A minibinder for a strand-and-loop site on a Paenibacillus O-glycosyl hydrolase

A protein surface made of both strands and loops poses a double chemical problem. Its exposed backbone groups need hydrogen-bond partners once water is displaced, while its nonpolar side chains need to be covered without being crowded. An 89-residue minibinder faced this problem on an O-glycosyl hydrolase from Paenibacillus.

Target sequence: MKRKQFVNFNTMSDASIQWNSINCAFTGTKNVKFRYALDKDTRYLDVYVNGEKVMSDAPFEATGSWGTWGETTVQLPFKSEVNTLKVVTTGTEGPNIDKITVSAQ

Starting binder sequence: MKRNFIVYMLKEGKLVRPPIEITVEKEPGTLIFDVKVLIKYRFDGNDIVIFLPKRVPLDEPVTEEEFVEMVLNGVIEYLKKFFEPVDGQ

All structures and binding outcomes here were computed predictions, not measurements.

In the starting model, a binder strand running through Asp47, Val49 and Phe51 paired with the backbone of target Asn20, Gln18 and Ser16. The binder's helix lay along the target's N-terminal loop, and side chains from both helix and sheet surrounded target Phe9. Each step was compared with the baseline, meaning the best design up to that point. All mutations were in the binder, and residues below belong to it unless marked as the target's.

Step 1 was Leu52Lys, replacing a strand leucine that rested against target Phe9 and Ala15. With this mutation, the binder was predicted to grip about as well as before, and the baseline stood. The lysine lay against target Met12 instead, while Lys54 reached target Val7 and Phe82 reached target Asn96. These gains may have offset the lost leucine contacts.

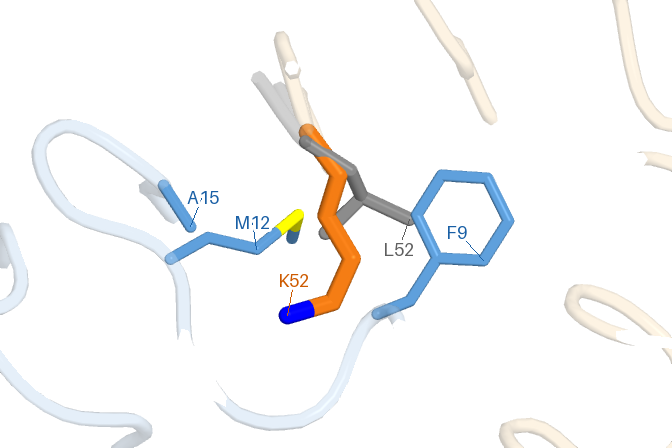
Leu52Lys beside target Phe9, Met12 and Ala15, with the old side chain in gray, the new one in orange and target residues in blue. Only one of the repeated predictions is pictured each time, with dashes for its possible hydrogen bonds; the text goes by what most predictions agree on, which may be fewer bonds.

Step 2 was Glu25Lys/Val71Ala. Glu25 sat on a strand with no lasting target contact, and Val71, on the helix, touched target Phe9. The pair seemed to help predicted binding greatly and became the baseline. Ala71 still touched target Phe9, and Lys25 found no partner. Alanine suits a helix better than β-branched valine does, which may have mattered, but neither mutation was tested alone.

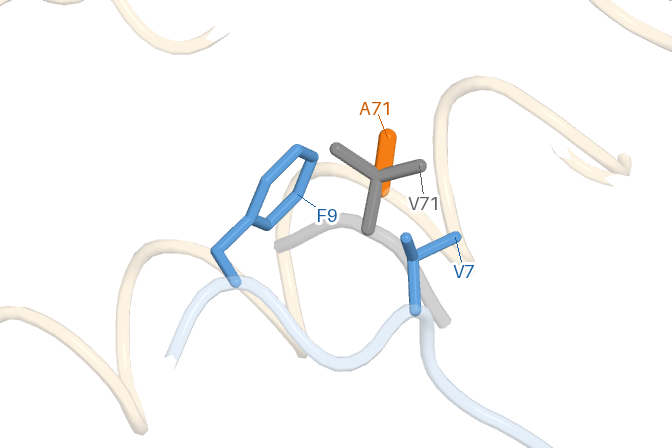
Val71Ala with target Val7 and Phe9.

Step 3 changed the helix with Glu69Phe/Tyr78Met. Glu69 had no regular partner on the target, whereas Tyr78 leaned on target Phe9. The computed outcome was a decline, so the pair was dropped. Met78 kept that contact and Phe69 made none. Lys54 gained target Phe9 and Met70 gained target Phe6, but Leu52 left target Phe9 and Lys81 stopped packing against target Asn96. Trading a ring for a flexible chain may have unsettled the cluster, though Phe69 could also have contributed.

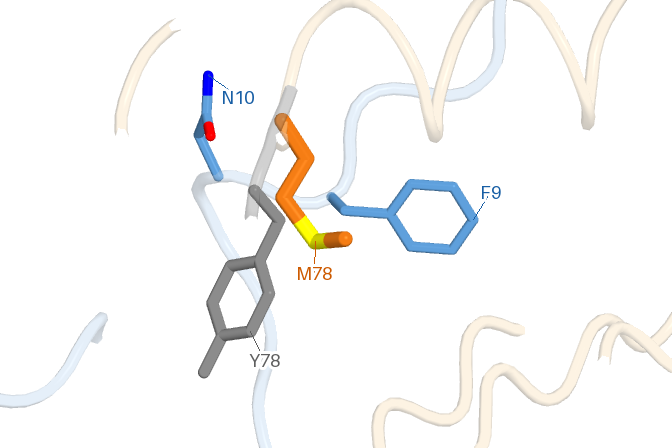
Tyr78Met with target Phe9 and Asn10.

Step 4 was Lys81Gln/Phe82Tyr, farther along the helix. Lys81 hydrogen-bonded to target Asn10 and Asn96, and Phe82 lay against target Asn96 and Ile97. With these mutations, the modelled grip was weaker, and neither was kept. Gln81 still bonded to both asparagines, with backbone involved at target Asn96, while Tyr82 exchanged target Ile97 for target Ile17. Pro53 also lost target Ala15, and Met70 lost target Gln5. Either the missing charge or the added hydroxyl could have been responsible.

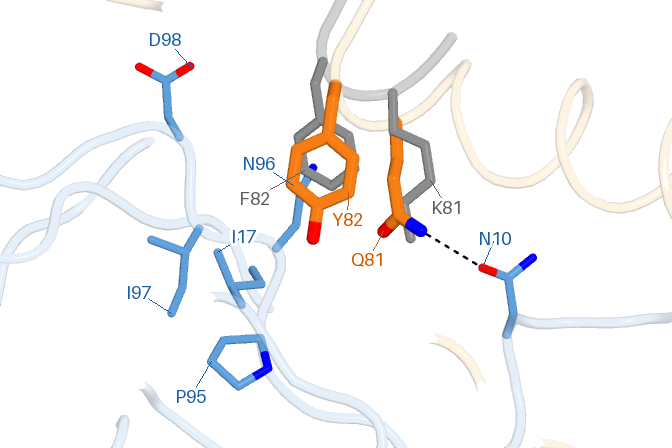
Lys81Gln/Phe82Tyr among target residues including Asn10, Ile17, Asn96 and Ile97.

Step 5, Val49Tyr, altered a strand residue whose backbone paired with target Gln18. It looked neutral for predicted binding and was not carried forward. Tyr49 preserved the pairing and touched target Asn20, to which Asp47 gained a backbone hydrogen bond. Since this position worked through its main chain, the side chain probably mattered little.

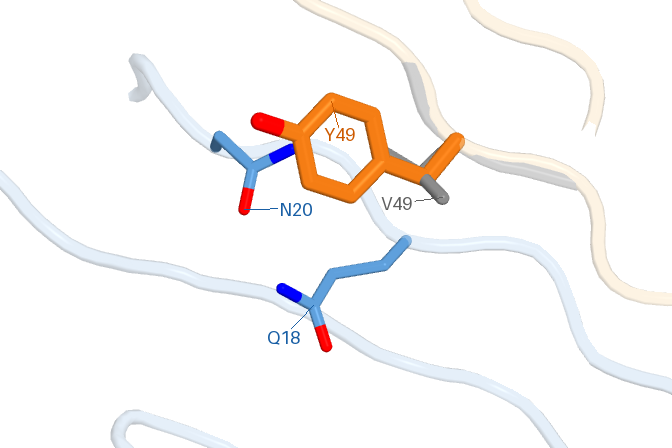
Val49Tyr with target Gln18 and Asn20.

Step 6 made the change Val37Phe, at a strand valine in contact with target Phe9. The predicted outcome was a steep decline, and valine stayed. The variant could not be placed reliably on the target, so there were no new contacts to read. A plausible explanation is that the larger ring crowded the space that target Phe9 needed.

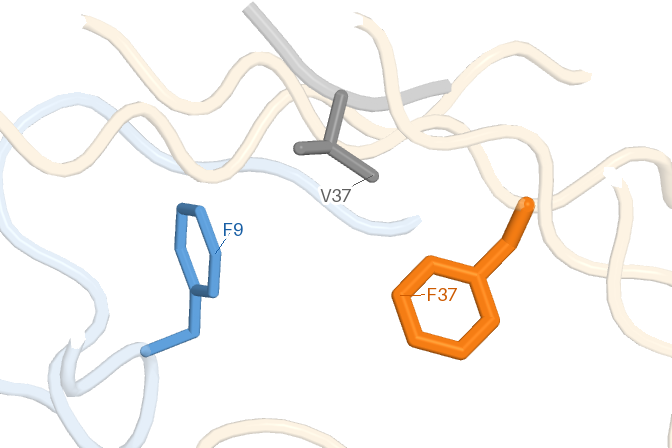
Val37Phe near target Phe9, with the variant laid onto the earlier design's pose.

Step 7 was Ile48Phe/Ala71Leu. Ile48, on the pairing strand, touched target Trp19, and Ala71 touched target Phe9. With both enlarged, the binder was predicted to grip far worse, and the pair was discarded. No trustworthy arrangement of the complex emerged. Crowding was a possible cause, but this step alone could not assign it to either position.

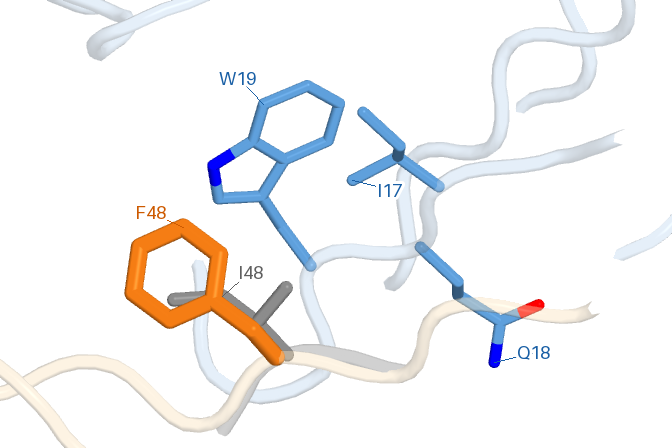
Ile48Phe with target Ile17, Gln18 and Trp19.

Step 8, Phe82Pro, removed the helix ring that covered target Asn96 and Ile97. It appeared to hurt computed binding, so Phe82 remained. Proline touched target Trp69 instead, and Asn46 lost contact with target Trp19. Proline offers less nonpolar surface and cannot donate a helical backbone hydrogen bond, so both packing and local shape may have suffered.

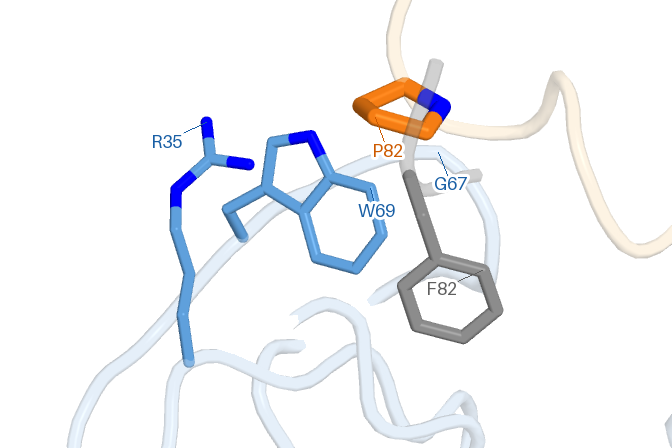
Phe82Pro near target Arg35, Gly67 and Trp69, with the old binder laid onto the new pose.

Step 9 introduced Pro19Asn/Asp87Pro, in a strand and a loop respectively, where neither residue consistently met the target. The predicted outcome was an improvement, and this became the baseline. The new residues made no lasting contacts either, and Pro53 lost target Ala15, so the contacts did not explain the gain. Proline generally fits loops better than strands, which suggests an effect on the binder's own fold.

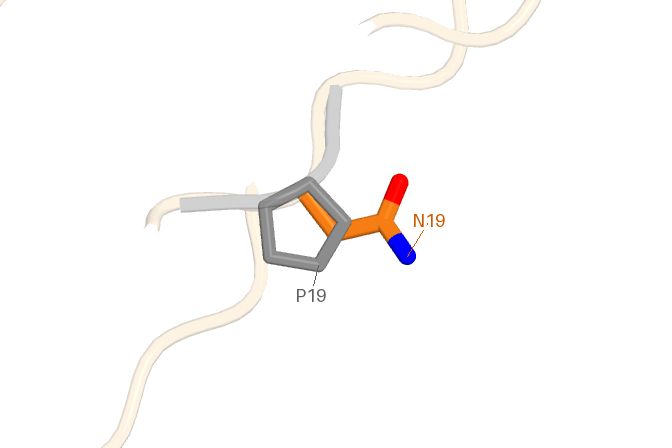
Pro19Asn, with no target residue close enough to be drawn.

Step 10 was Asp47Thr. The aspartate paired with the backbone of target Asn20 and hydrogen-bonded to target Ser21. With threonine, the expected grip was about the same, leaving the baseline unchanged. The backbone pairing survived, the bond to target Ser21 disappeared, and Pro53 regained target Ala15. The serine bond was apparently dispensable, perhaps because water could replace it.

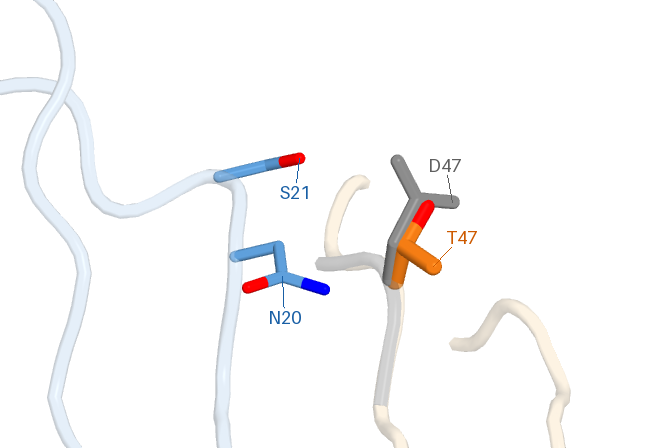
Asp47Thr with target Asn20 and Ser21.

Step 11 tried Ala71Leu alone, where alanine now only grazed target Val7 and Phe9. It seemed neutral for predicted binding, and alanine was retained. Leu71 settled against target Val7, and Pro53 gained target Thr11 and Ala15. In exchange, Phe67 lost target Val7, Asn73 lost target Phe6, and Lys81 lost its hydrogen bond to target Asn96. Position 71 could evidently take some bulk, making Ile48Phe the likelier cause of the decline in step 7, although the baselines differed.

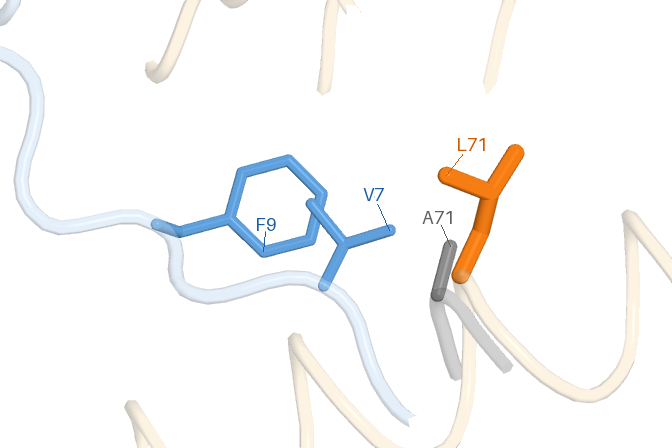
Ala71Leu with target Val7 and Phe9.

Step 12 made the change Phe67Leu, where a helix ring pressed on target Val7. The computed outcome was an improvement, and the mutation joined the baseline. Leu67 itself hardly reached that valine, but Val56 now did, while Lys54 gained target Phe9 and Pro53 gained target Ala15. Lys81 lost its hold on target Asn96. The smaller side chain may have let the target loop settle closer to the binder's strand.

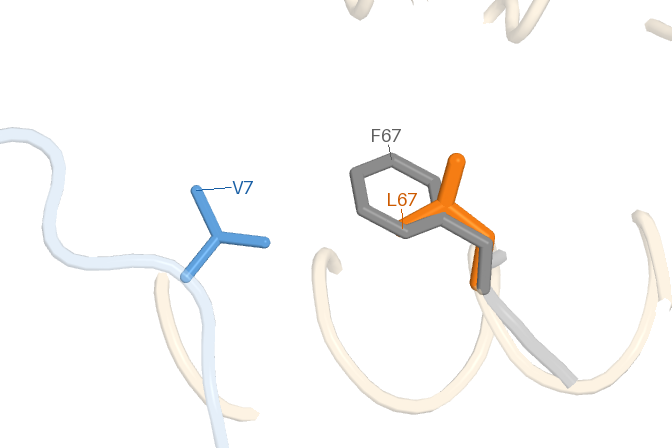
Phe67Leu with target Val7.

Step 13 was Val35Phe, at another strand valine touching target Phe9. With it, the binder was predicted to grip much as before, and the baseline held. Phe35 touched target Val7 as well as Phe9, and Glu60 formed a salt bridge with target Arg3. There seemed to be room for a ring here, unlike at position 37, though the extra contacts brought no clear advantage.

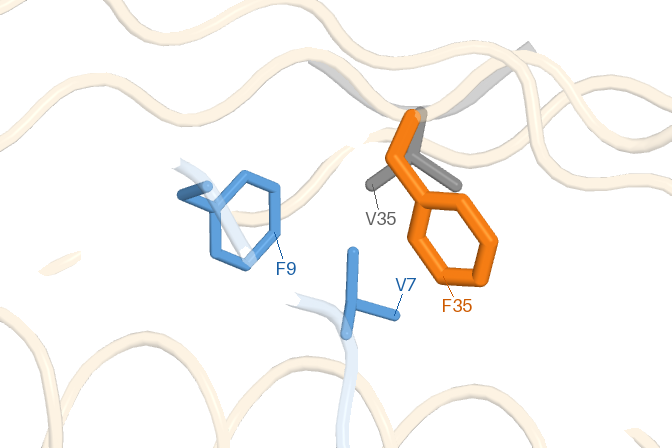
Val35Phe with target Val7 and Phe9.

Step 14 was Pro53Glu/Gly74Ile. Pro53, on the strand, nestled against target Met12, Asp14 and Ala15, while helix Gly74 skimmed target Phe6, Val7 and Phe9. The pair seemed to hurt modelled binding and was set aside. Glu53 gained a backbone hydrogen bond with target Asp14 but brought like charges together. Ile74 touched target Phe9, and Met70 lost its backbone bond to target Val7. Repulsion or a displaced loop could have outweighed the additions, which included Glu60 meeting target Lys2 and Phe82 meeting target Trp69.

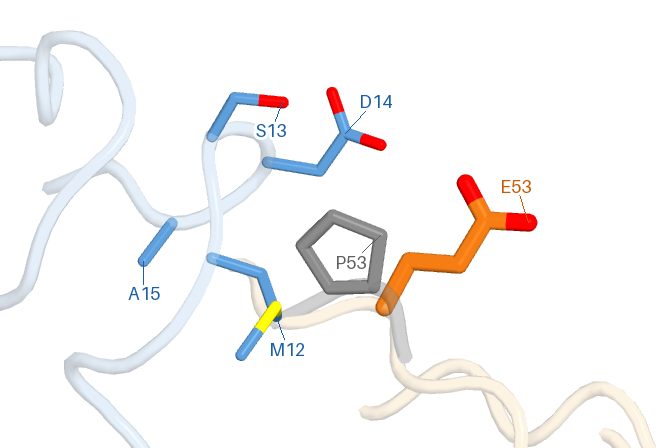
Pro53Glu with target Met12, Ser13, Asp14 and Ala15.

Step 15 introduced Val49Asn/Met70Leu. Val49 paired with target Gln18, and helix Met70 touched target Gln5 while bonding to the backbone of target Val7. The predicted outcome was essentially no change, so neither was adopted. Both backbone bonds persisted, Leu70 added target Phe6, and Asp47 gained a backbone hydrogen bond to target Asn20. As in step 5, main-chain contacts seemed tolerant of different side chains.

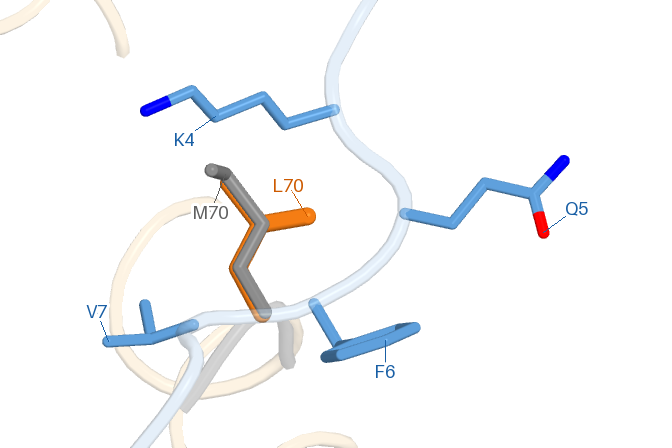
Met70Leu with target Lys4, Gln5, Phe6 and Val7.

Step 16 was Ile50Trp/Glu69Gln. Ile50 lay on target Ile17 from the pairing strand, and helix Glu69 had no persistent contact. With this pair, the computed grip was about the same, and the baseline was kept. Trp50 still met target Ile17, Gln69 stayed unengaged, and Phe82 gained target Trp69. Position 50 was probably open enough to accept a large ring without profiting from it.

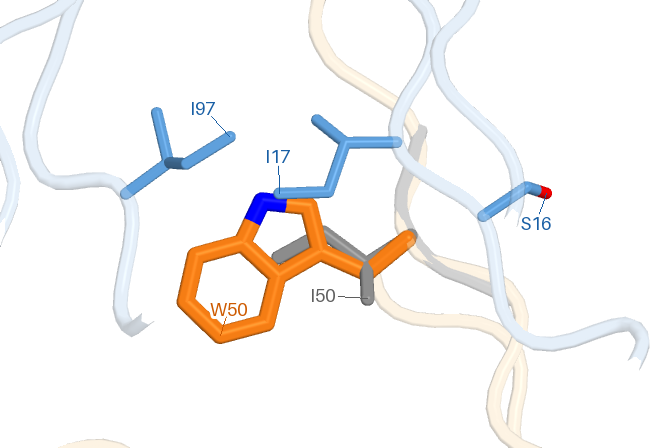
Ile50Trp with target Ser16, Ile17 and Ile97.

Step 17 was Val75Met/Lys81Arg, both on the helix. Val75 touched target Phe9, while Lys81 by now only brushed target Asn10, Trp69 and Asn96. The pair appeared to hurt predicted binding and was not kept. Met75 still touched target Phe9 and Arg81 hydrogen-bonded to target Asn96, so the contacts offered no clear explanation. The longer methionine may have fitted less well, but its effect was not isolated.

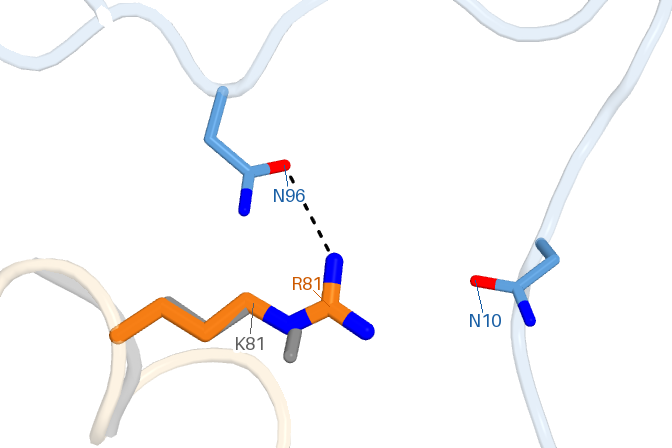
Lys81Arg with target Asn10 and Asn96.

The best design in the series was the baseline set in step 12, carrying Pro19Asn/Glu25Lys/Phe67Leu/Val71Ala/Asp87Pro. It ranked far above the start in predicted binding, and its interface was modelled with confidence.

Final binder sequence: MKRNFIVYMLKEGKLVRPNIEITVKKEPGTLIFDVKVLIKYRFDGNDIVIFLPKRVPLDEPVTEEELVEMALNGVIEYLKKFFEPVPGQ

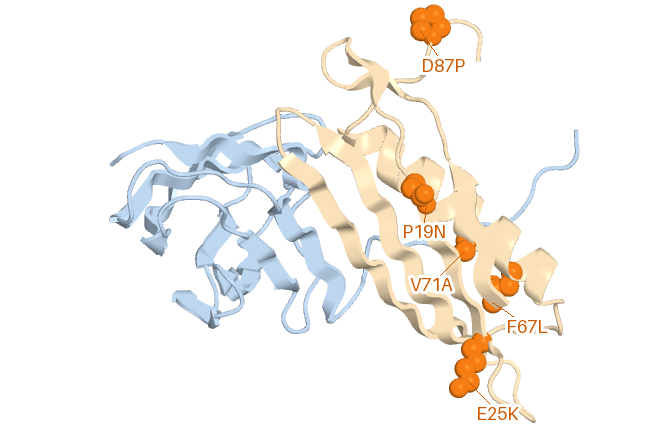
The whole final complex, with the target in pale blue, the binder in pale orange and side chains that differ from the start as orange spheres.

For this target, the predictions favored a binder strand whose backbone paired with target Asn20, Gln18 and Ser16 through positions 47, 49 and 51. Side chains at 47, 49 and 50 tolerated the substitutions tried. Isoleucine was the safer choice at 48, against target Trp19, as was an uncharged residue at 53, beside target Asp14. In the final model, Lys11 and Glu12 also formed salt bridges with target Asp98 and Lys99 respectively, although Glu12 sat near that same aspartate and neither position was varied.

The predictions also favored a nonpolar cradle for target Phe9 and Val7, built from Val35, Val37, Leu52, Val56, Val75 and the long side chain of Lys54, with the backbone of position 70 bonded to target Val7. Position 37 did best with compact valine, whereas 35 accepted a ring and 52 a lysine. On the helix, leucine was preferred to phenylalanine at 67, alanine or leucine served at 71, and phenylalanine suited 82, against target Asn96 and Ile97. The clearest things to avoid were a ring at 37 and proline at 82. Paired mutations argued more tentatively against a ring at 48, negative charge at 53, extra bulk at 74 or 75, and loss of the ring at 78.